# Mutational analysis of a nanobody designed against YhbY

The target was YhbY, an RNA-binding protein involved in ribosome assembly, from Betaproteobacteria.

Target sequence: MKITLSPIERQALKARAHPLSPLVIIGDNGLSASVIREIDRTLKAHELIKIRANTDDREQRIAWMAELCDALAAAPVQQIGKTLVIWRENPEKVKERAKAARPPQKPRERRLTKHQEEMRATGQMKAKAQTKPRSKAR

Starting nanobody: QVQLVESGGGLVQAGGSLRLSCAASGSTFSDYIMGWYRQAPGKQRDFLAVIYNRGSTDYADSVKGRFTISRDNAKNTAYLQMNSLKVEDTAVYYCAAKKFGGPKFDYWGQGTQVTVSS

Folding the sequences together gives this model.
């Protein structure tokens, strides 16, 4: 079943894909069962991949993009010449990224109110300044 | 290798609806991408719709929103639901099949006539 990307999502994936090298080649045997399995493994490992569609037949390359995205439940990101770019999120990798991005379970220093800042500045209150800005971006 | 037979054509008034069926035999239907085309007298054959093995679809702009392609792999049948029919939709309608990964639609039915009267 084909996945649809918003224009914003597609542009972000295009930018991420720009420096990638192709990891899979569709060669003389076309979209064989072994090629489909290789693409599936590569999507699981990398989520965003380039594929080289090694034929001079442009209509065949367009057809292959639609067929493999349907078969693998992947989203088409970009097709330029003989290069196909596809995306499929791997739920296990999403979980791993979520774990790695979690900050330690420590009290975070919160920004003090104006009153608390004044007490801290006069030395009348022991301050608990443990705030570090933490990015949760991944 | 696969044989295709269309049915459900006929005469219908403008604004009406028809559902075409394409029964497939002789091969594993789920291995095929299915399409619908039409040809009016004196014109080239026009692409209408395609449905892939797992159900993704595409349509020609001229029929998008009015026609719906579907498939039932258990019944080895593809369908074309045609709504809001216009006189310009009058044509012979063809079911076509392509093996996954293949270069083109290689298997064609004999066609069914659809005539839309005003």

The site comprised target residues I36, Q60, W64, A66, E67, D70 and A71 in helices, and M1, K2 and L31 in loops. Numbering is sequential along each chain rather than by an antibody scheme. All structures and changes in binding were computed from modelled interfaces, not measured. Every mutation was in the nanobody, and each variant was built on and compared with the incumbent, the best design up to that point.

## Variant 1: T57->D

T57, in CDR2, only grazed target K2. The variant underperformed the starting design in silico. The backbone of D57 hydrogen-bonded to K2, and nanobody R54 gained a backbone hydrogen bond with target M1. These gains did not explain the decline.

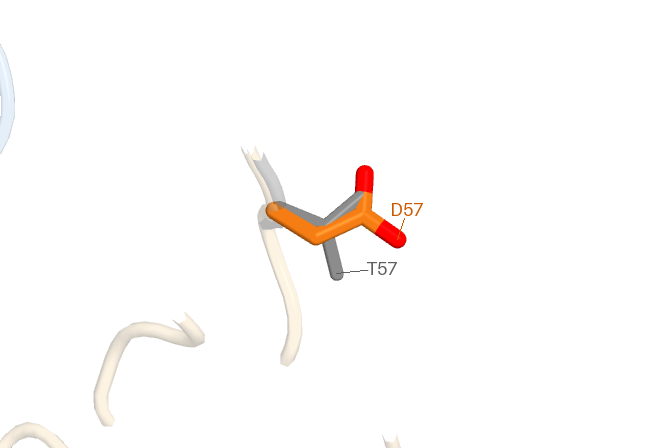
T57->D is shown with the old side chain in gray and the new in orange; target residues, blue in the close-ups, are too distant to appear here. Throughout, dashed lines are the polar contacts of just the one model drawn; the text follows the consensus of the predictions, so the two can differ.

## Variant 2: Y52->N

Y52, in CDR2, lay against target A66, E67 and D70. With asparagine there, the nanobody was predicted to bind far worse, and no reliable complex emerged. The shorter side chain probably could not cover the same stretch of helix.

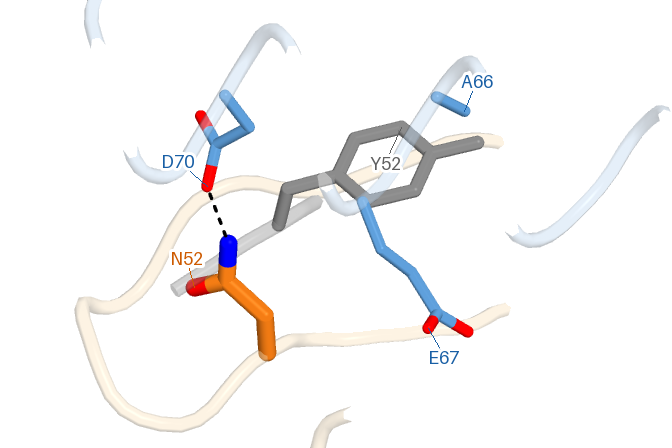
Y52->N is shown with target A66, E67 and D70.

## Variant 3: R54->N, F100->Q and D106->K

R54, in CDR2, rested on target D70 and A71, with a backbone hydrogen bond to D70. In CDR3, F100 contacted target L31, I36, E67 and A71, while D106 had no steady partner. The combination greatly underperformed in silico, and its placement was uncertain. Polar glutamine may have suited the largely hydrophobic patch poorly, although its effect was not isolated.

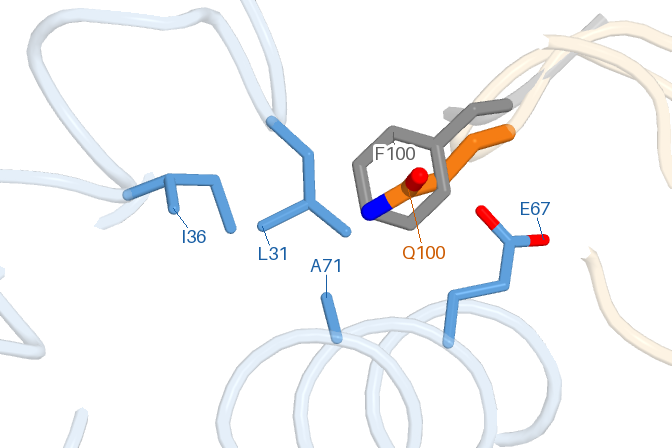
F100->Q, overlaid on the earlier pose, is shown with target L31, I36, E67 and A71.

## Variant 4: R54->I and D58->R

These CDR2 mutations replaced R54, which contacted target D70 and A71, and D58, which formed a salt bridge with target K2. Predicted binding was essentially unchanged, so the incumbent stayed. The nanobody adopted a different pose, with I54 against target I36 and L72 and R58 salt-bridged to D70. The new hydrophobic and ionic contacts apparently offset those given up.

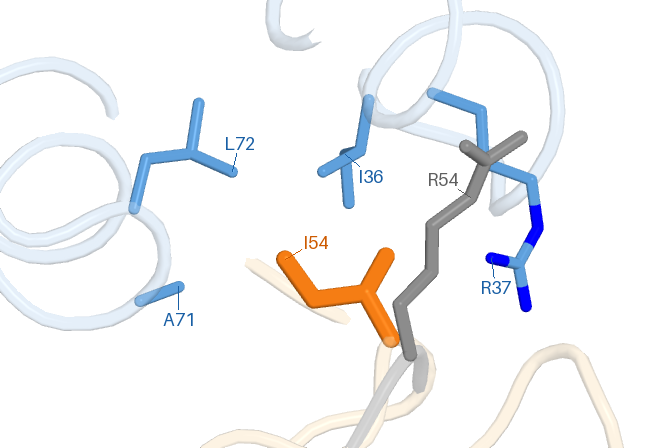
R54->I is shown with target I36, R37, A71 and L72, with the old nanobody overlaid on the new pose.

## Variant 5: D58->W and K98->M

D58 formed a salt bridge with target K2, and K98, in CDR3, formed one with target E67. The variant was predicted to bind much worse and could not be placed with confidence. Neither replacement carries a charge, so lost ion pairing was a plausible cause, but the two effects were not separated.

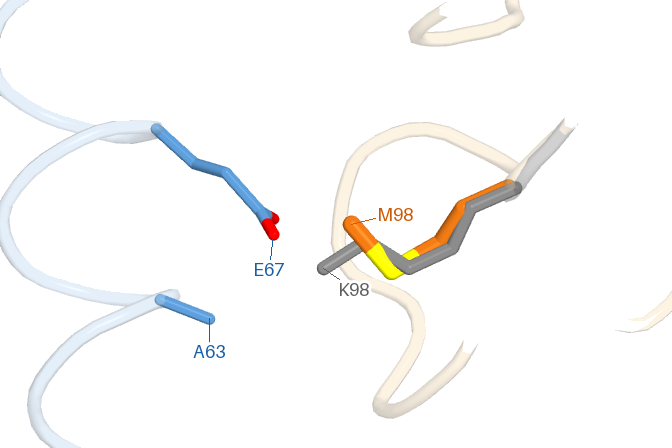
K98->M, overlaid on the earlier pose, is shown with target A63 and E67.

## Variant 6: G101->R

The backbone of G101, in CDR3, hydrogen-bonded to target W64 and E67. This single mutation underperformed by a wide margin in silico, leaving no dependable pose. Although arginine could in principle pair with E67, the loop probably needed glycine's small size or backbone freedom to approach the helix.

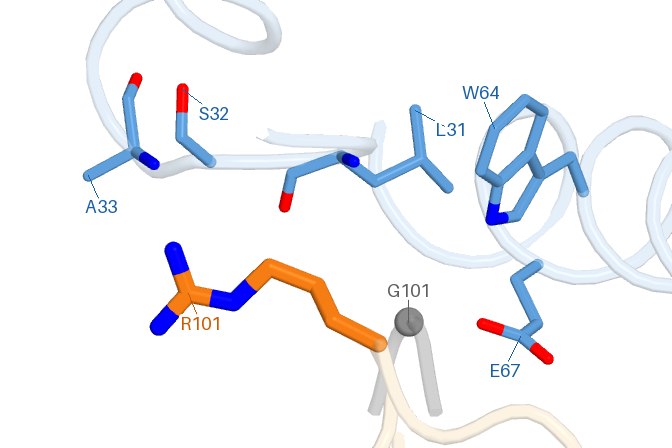
G101->R, overlaid on the earlier pose, is shown with target L31, S32, A33, W64 and E67.

## Variant 7: Y52->T and S56->K

Y52 covered target A66, E67 and D70. S56, also in CDR2, hydrogen-bonded to the backbone of target K2 and, through both side chain and backbone, to D70. The pair was predicted to bind far worse, with no well-defined complex. Threonine may have been too short, like asparagine before it, and lysine too long for serine's close fit.

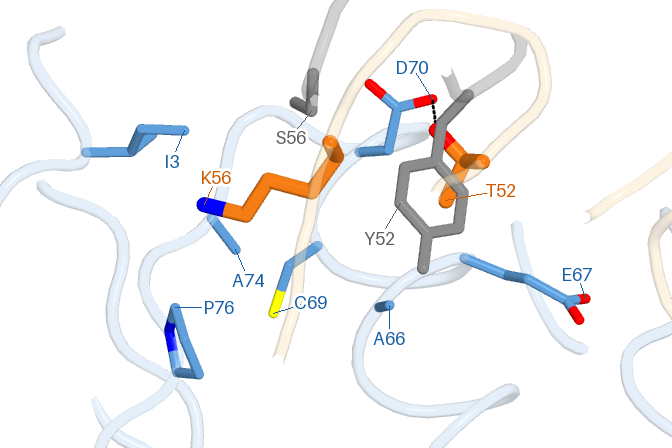
Y52->T and S56->K are shown with target residues including A66, E67 and D70.

## Variant 8: R54->G

R54 lay across target D70 and A71 and bonded to D70 through its backbone. The glycine variant outperformed the starting design in silico and became the incumbent. In a shifted pose, G54 kept the D70 bond and added a backbone-to-backbone hydrogen bond with target M1. The arginine side chain thus appeared dispensable in this setting, and glycine may have let the loop settle differently.

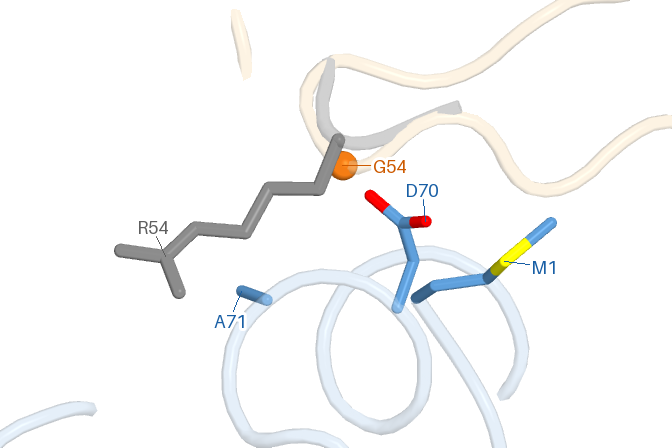
R54->G is shown with target M1, D70 and A71.

## Variant 9: I33->V and G101->S

I33, in CDR1, leaned on target E67, to which the G101 backbone was hydrogen-bonded. Modest as both substitutions were, the variant was predicted to bind much worse and had no trustworthy pose. Losing glycine was a likely cause, given variant 6, though the shorter valine may have contributed.

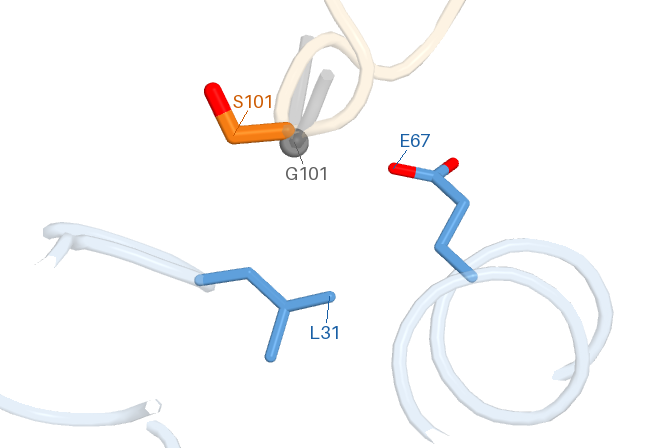
G101->S, overlaid on the earlier pose, is shown with target L31 and E67.

## Variant 10: Y52->R, N53->L and F100->I

Y52 contacted target A66, E67 and D70, the N53 backbone bonded to D70, and F100 touched target L31, I36, E67 and A71. The triple mutant was predicted to bind better and replaced the incumbent, retaining G54.

The pose shifted. R52 covered the same residues as tyrosine, L53 kept the backbone bond, and I100 contacted I36 and E67, while nanobody S56 lost its bond to the target K2 backbone. Arginine's length and positive charge plausibly suited this acidic helix, although no salt bridge was seen for it and no single mutation could be credited.

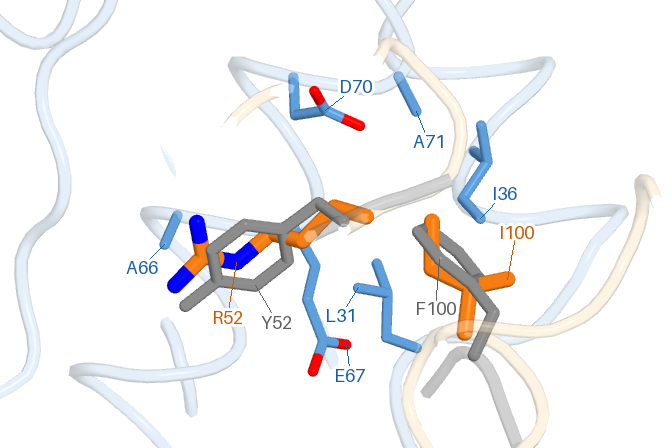
Y52->R and F100->I are shown with target L31, I36, A66, E67, D70 and A71.

## Variant 11: R52->A and S56->T

R52 spanned target A66, E67 and D70, and S56 hydrogen-bonded to D70. In silico, the variant greatly underperformed the incumbent, and its binding mode was unresolved. Alanine removed most of the contact surface at position 52. Threonine kept a hydroxyl at 56, but its added methyl may have crowded D70.

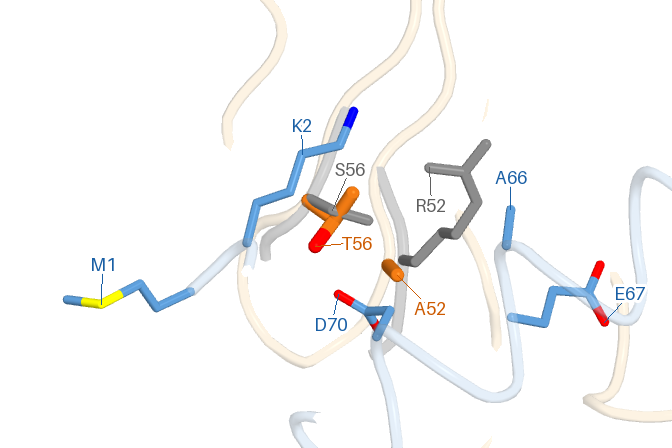
R52->A and S56->T, overlaid on the earlier pose, are shown with target M1, K2, A66, E67 and D70.

## Variant 12: I33->V, R52->V and S56->R

I33 touched target E67, R52 lay along A66, E67 and D70, and S56 bonded to D70. Together the mutations were predicted to bind far worse, yielding no credible complex. A positive charge at position 56 did not rescue the variant, which may have suffered from shorter side chains at 33 and 52, a bulkier one at 56, or both.

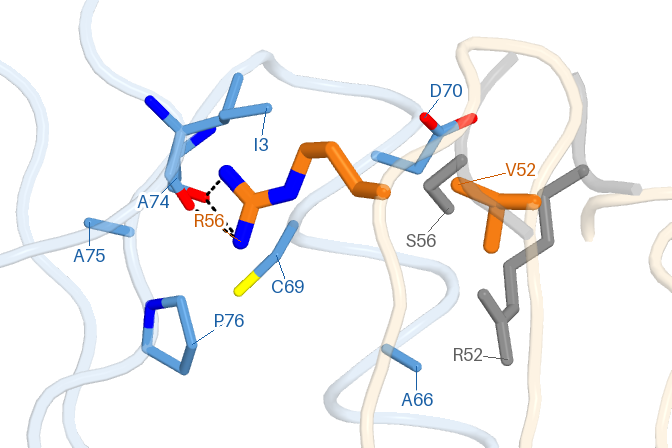
R52->V and S56->R are shown with target residues including A66, C69 and D70.

## Variant 13: R52->Y and G101->A

R52, on target A66, E67 and D70, reverted to tyrosine, and G101, backbone-bonded to target W64 and E67, gained a methyl group. The variant underperformed heavily in silico and could not be positioned reliably. Since tyrosine had served in earlier incumbents, alanine was the likelier cause, though the reversion was not tested alone.

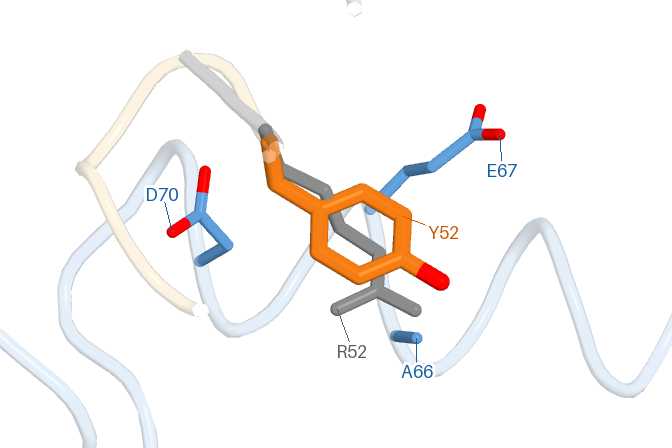
R52->Y, overlaid on the earlier pose, is shown with target A66, E67 and D70.

## Variant 14: G54->R and P103->N

The G54 backbone bonded to target M1 and D70, while P103, in CDR3, only brushed target Q60. This variant outperformed the incumbent in silico, and both mutations were carried forward.

R54 kept the D70 bond and again rested on D70 and A71, without the M1 bond. N103 remained only marginally in contact with Q60. Because removing arginine had helped in variant 8, either its value depended on the mutations acquired since, or replacing proline benefited CDR3 in a way the contacts did not reveal.

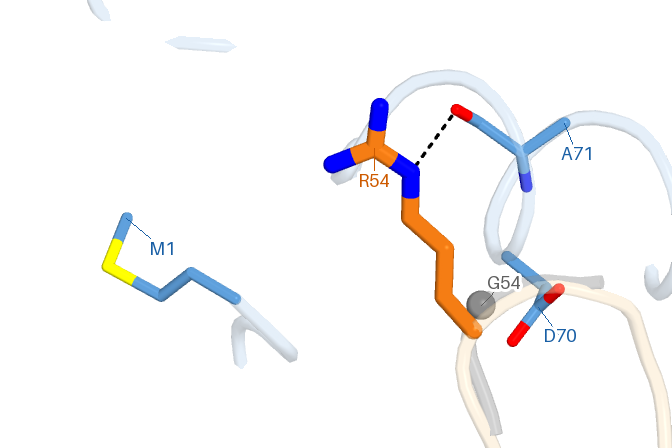
G54->R is shown with target M1, D70 and A71.

## Variant 15: R52->Y and G101->S

R52 contacted target A66, E67 and D70, and the G101 backbone bonded to target W64 and E67. The double mutant was predicted to bind much worse.

Y52 preserved arginine's contacts, but S101 lost both hydrogen bonds and only skimmed target N29, L31 and S32. Nanobody G55 also lost a backbone bond to D70. New contacts of I100 with target L31 and of N103 with target Q60 did not compensate. The lost bonds suggested that a side chain at 101 displaced the loop, although the reversion may have shared in the decline.

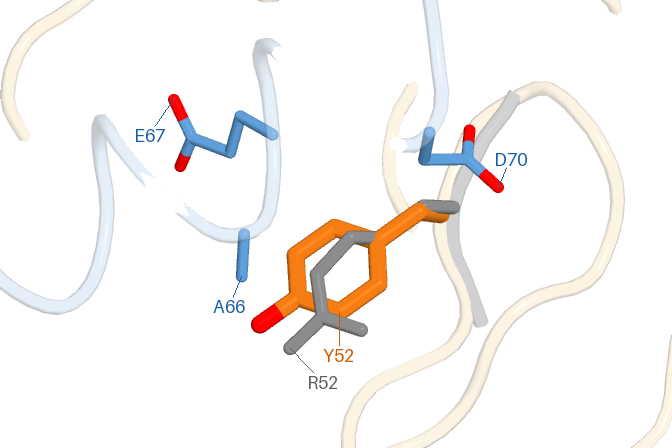
R52->Y is shown with target A66, E67 and D70.

## Variant 16: T57->D

T57 still made only glancing contact with target K2. In this background, aspartate was predicted to bind about as well as threonine and was not adopted. The D57 backbone again bonded to K2, and again the added bond brought no predicted advantage.

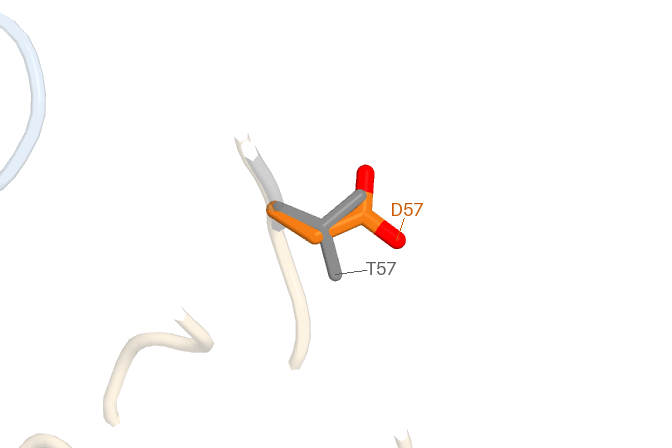
T57->D is shown with no target residue near enough to be drawn.

## Variant 17: L53->M, G101->A and N103->S

The L53 backbone bonded to target D70, the G101 backbone bonded to target W64 and E67, and N103 grazed target Q60. The variant greatly underperformed in silico, with no convincing pose. Positions 53 and 103 had already accepted other residues, so the loss of glycine was the most plausible, though unisolated, explanation.

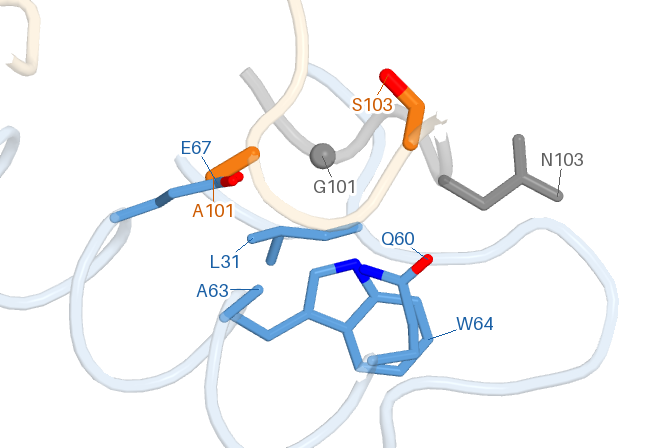
G101->A and N103->S, overlaid on the earlier pose, are shown with target L31, Q60, A63, W64 and E67.

## Variant 18: L53->F and I100->V

L53 bonded to target D70 through its backbone, and I100 sat against target I36 and E67. The variant was predicted to bind far worse. F53 kept the backbone bond, but V100 hardly reached I36, E67 or A71. Nanobody G101 lost its bond to W64, and R54 traded target A71 for A73. Valine was probably too small to seat CDR3, although the bulkier phenylalanine may also have disturbed CDR2.

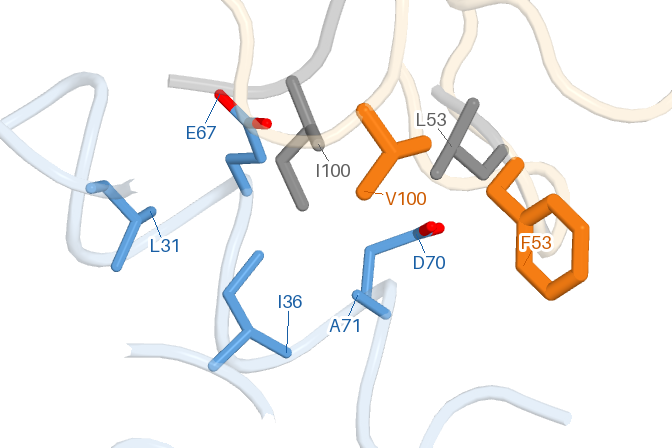
L53->F and I100->V are shown with target L31, I36, E67, D70 and A71.

## The resulting design and the preferences of the site

Variant 14 was the best design overall. It had a confidently modelled interface and was predicted to bind far better than the starting nanobody. Its net mutations were Y52->R, N53->L, F100->I and P103->N, position 54 having returned to arginine.

Final nanobody: QVQLVESGGGLVQAGGSLRLSCAASGSTFSDYIMGWYRQAPGKQRDFLAVIRLRGSTDYADSVKGRFTISRDNAKNTAYLQMNSLKVEDTAVYYCAAKKIGGNKFDYWGQGTQVTVSS

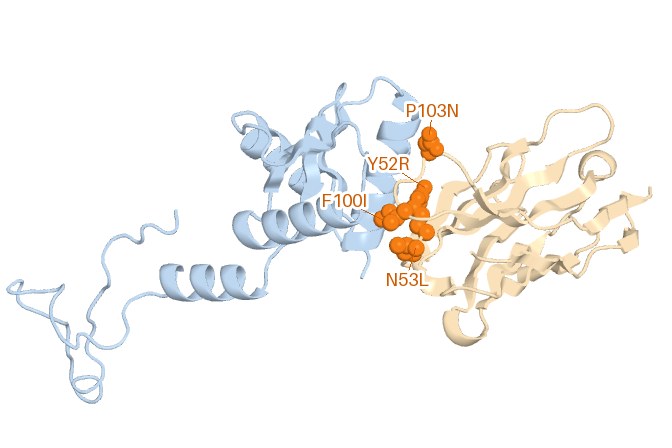
The final complex is shown with the target in pale blue, the nanobody in pale orange and the side chains that differ from the start as orange spheres.

The modelled interface centred on target E67 and D70. CDR2 held D70 through the backbone of residues 53 to 56 and the S56 hydroxyl. Target E67 met nanobody I33, R52, K98, I100 and G101, with I100 also reaching target I36 and G101 bonding to target W64.

The predictions most clearly favored glycine at nanobody position 101 and a large side chain, arginine or tyrosine, at 52. With evidence only from combined mutations, they also favored serine at 56, a lysine at 98 to pair with E67, isoleucine at 33, and a substantial hydrophobic residue, isoleucine or phenylalanine, at 100. Position 53 accepted asparagine or leucine, and 54 accepted glycine or arginine depending on context.

The predictions argued against any side chain tried at 101, short residues at 52 and, less certainly, larger residues at 56 or glutamine or valine at 100. Extra backbone bonding to target K2 gave no predicted benefit, whereas the best designs all preserved a close fit to the acidic helix.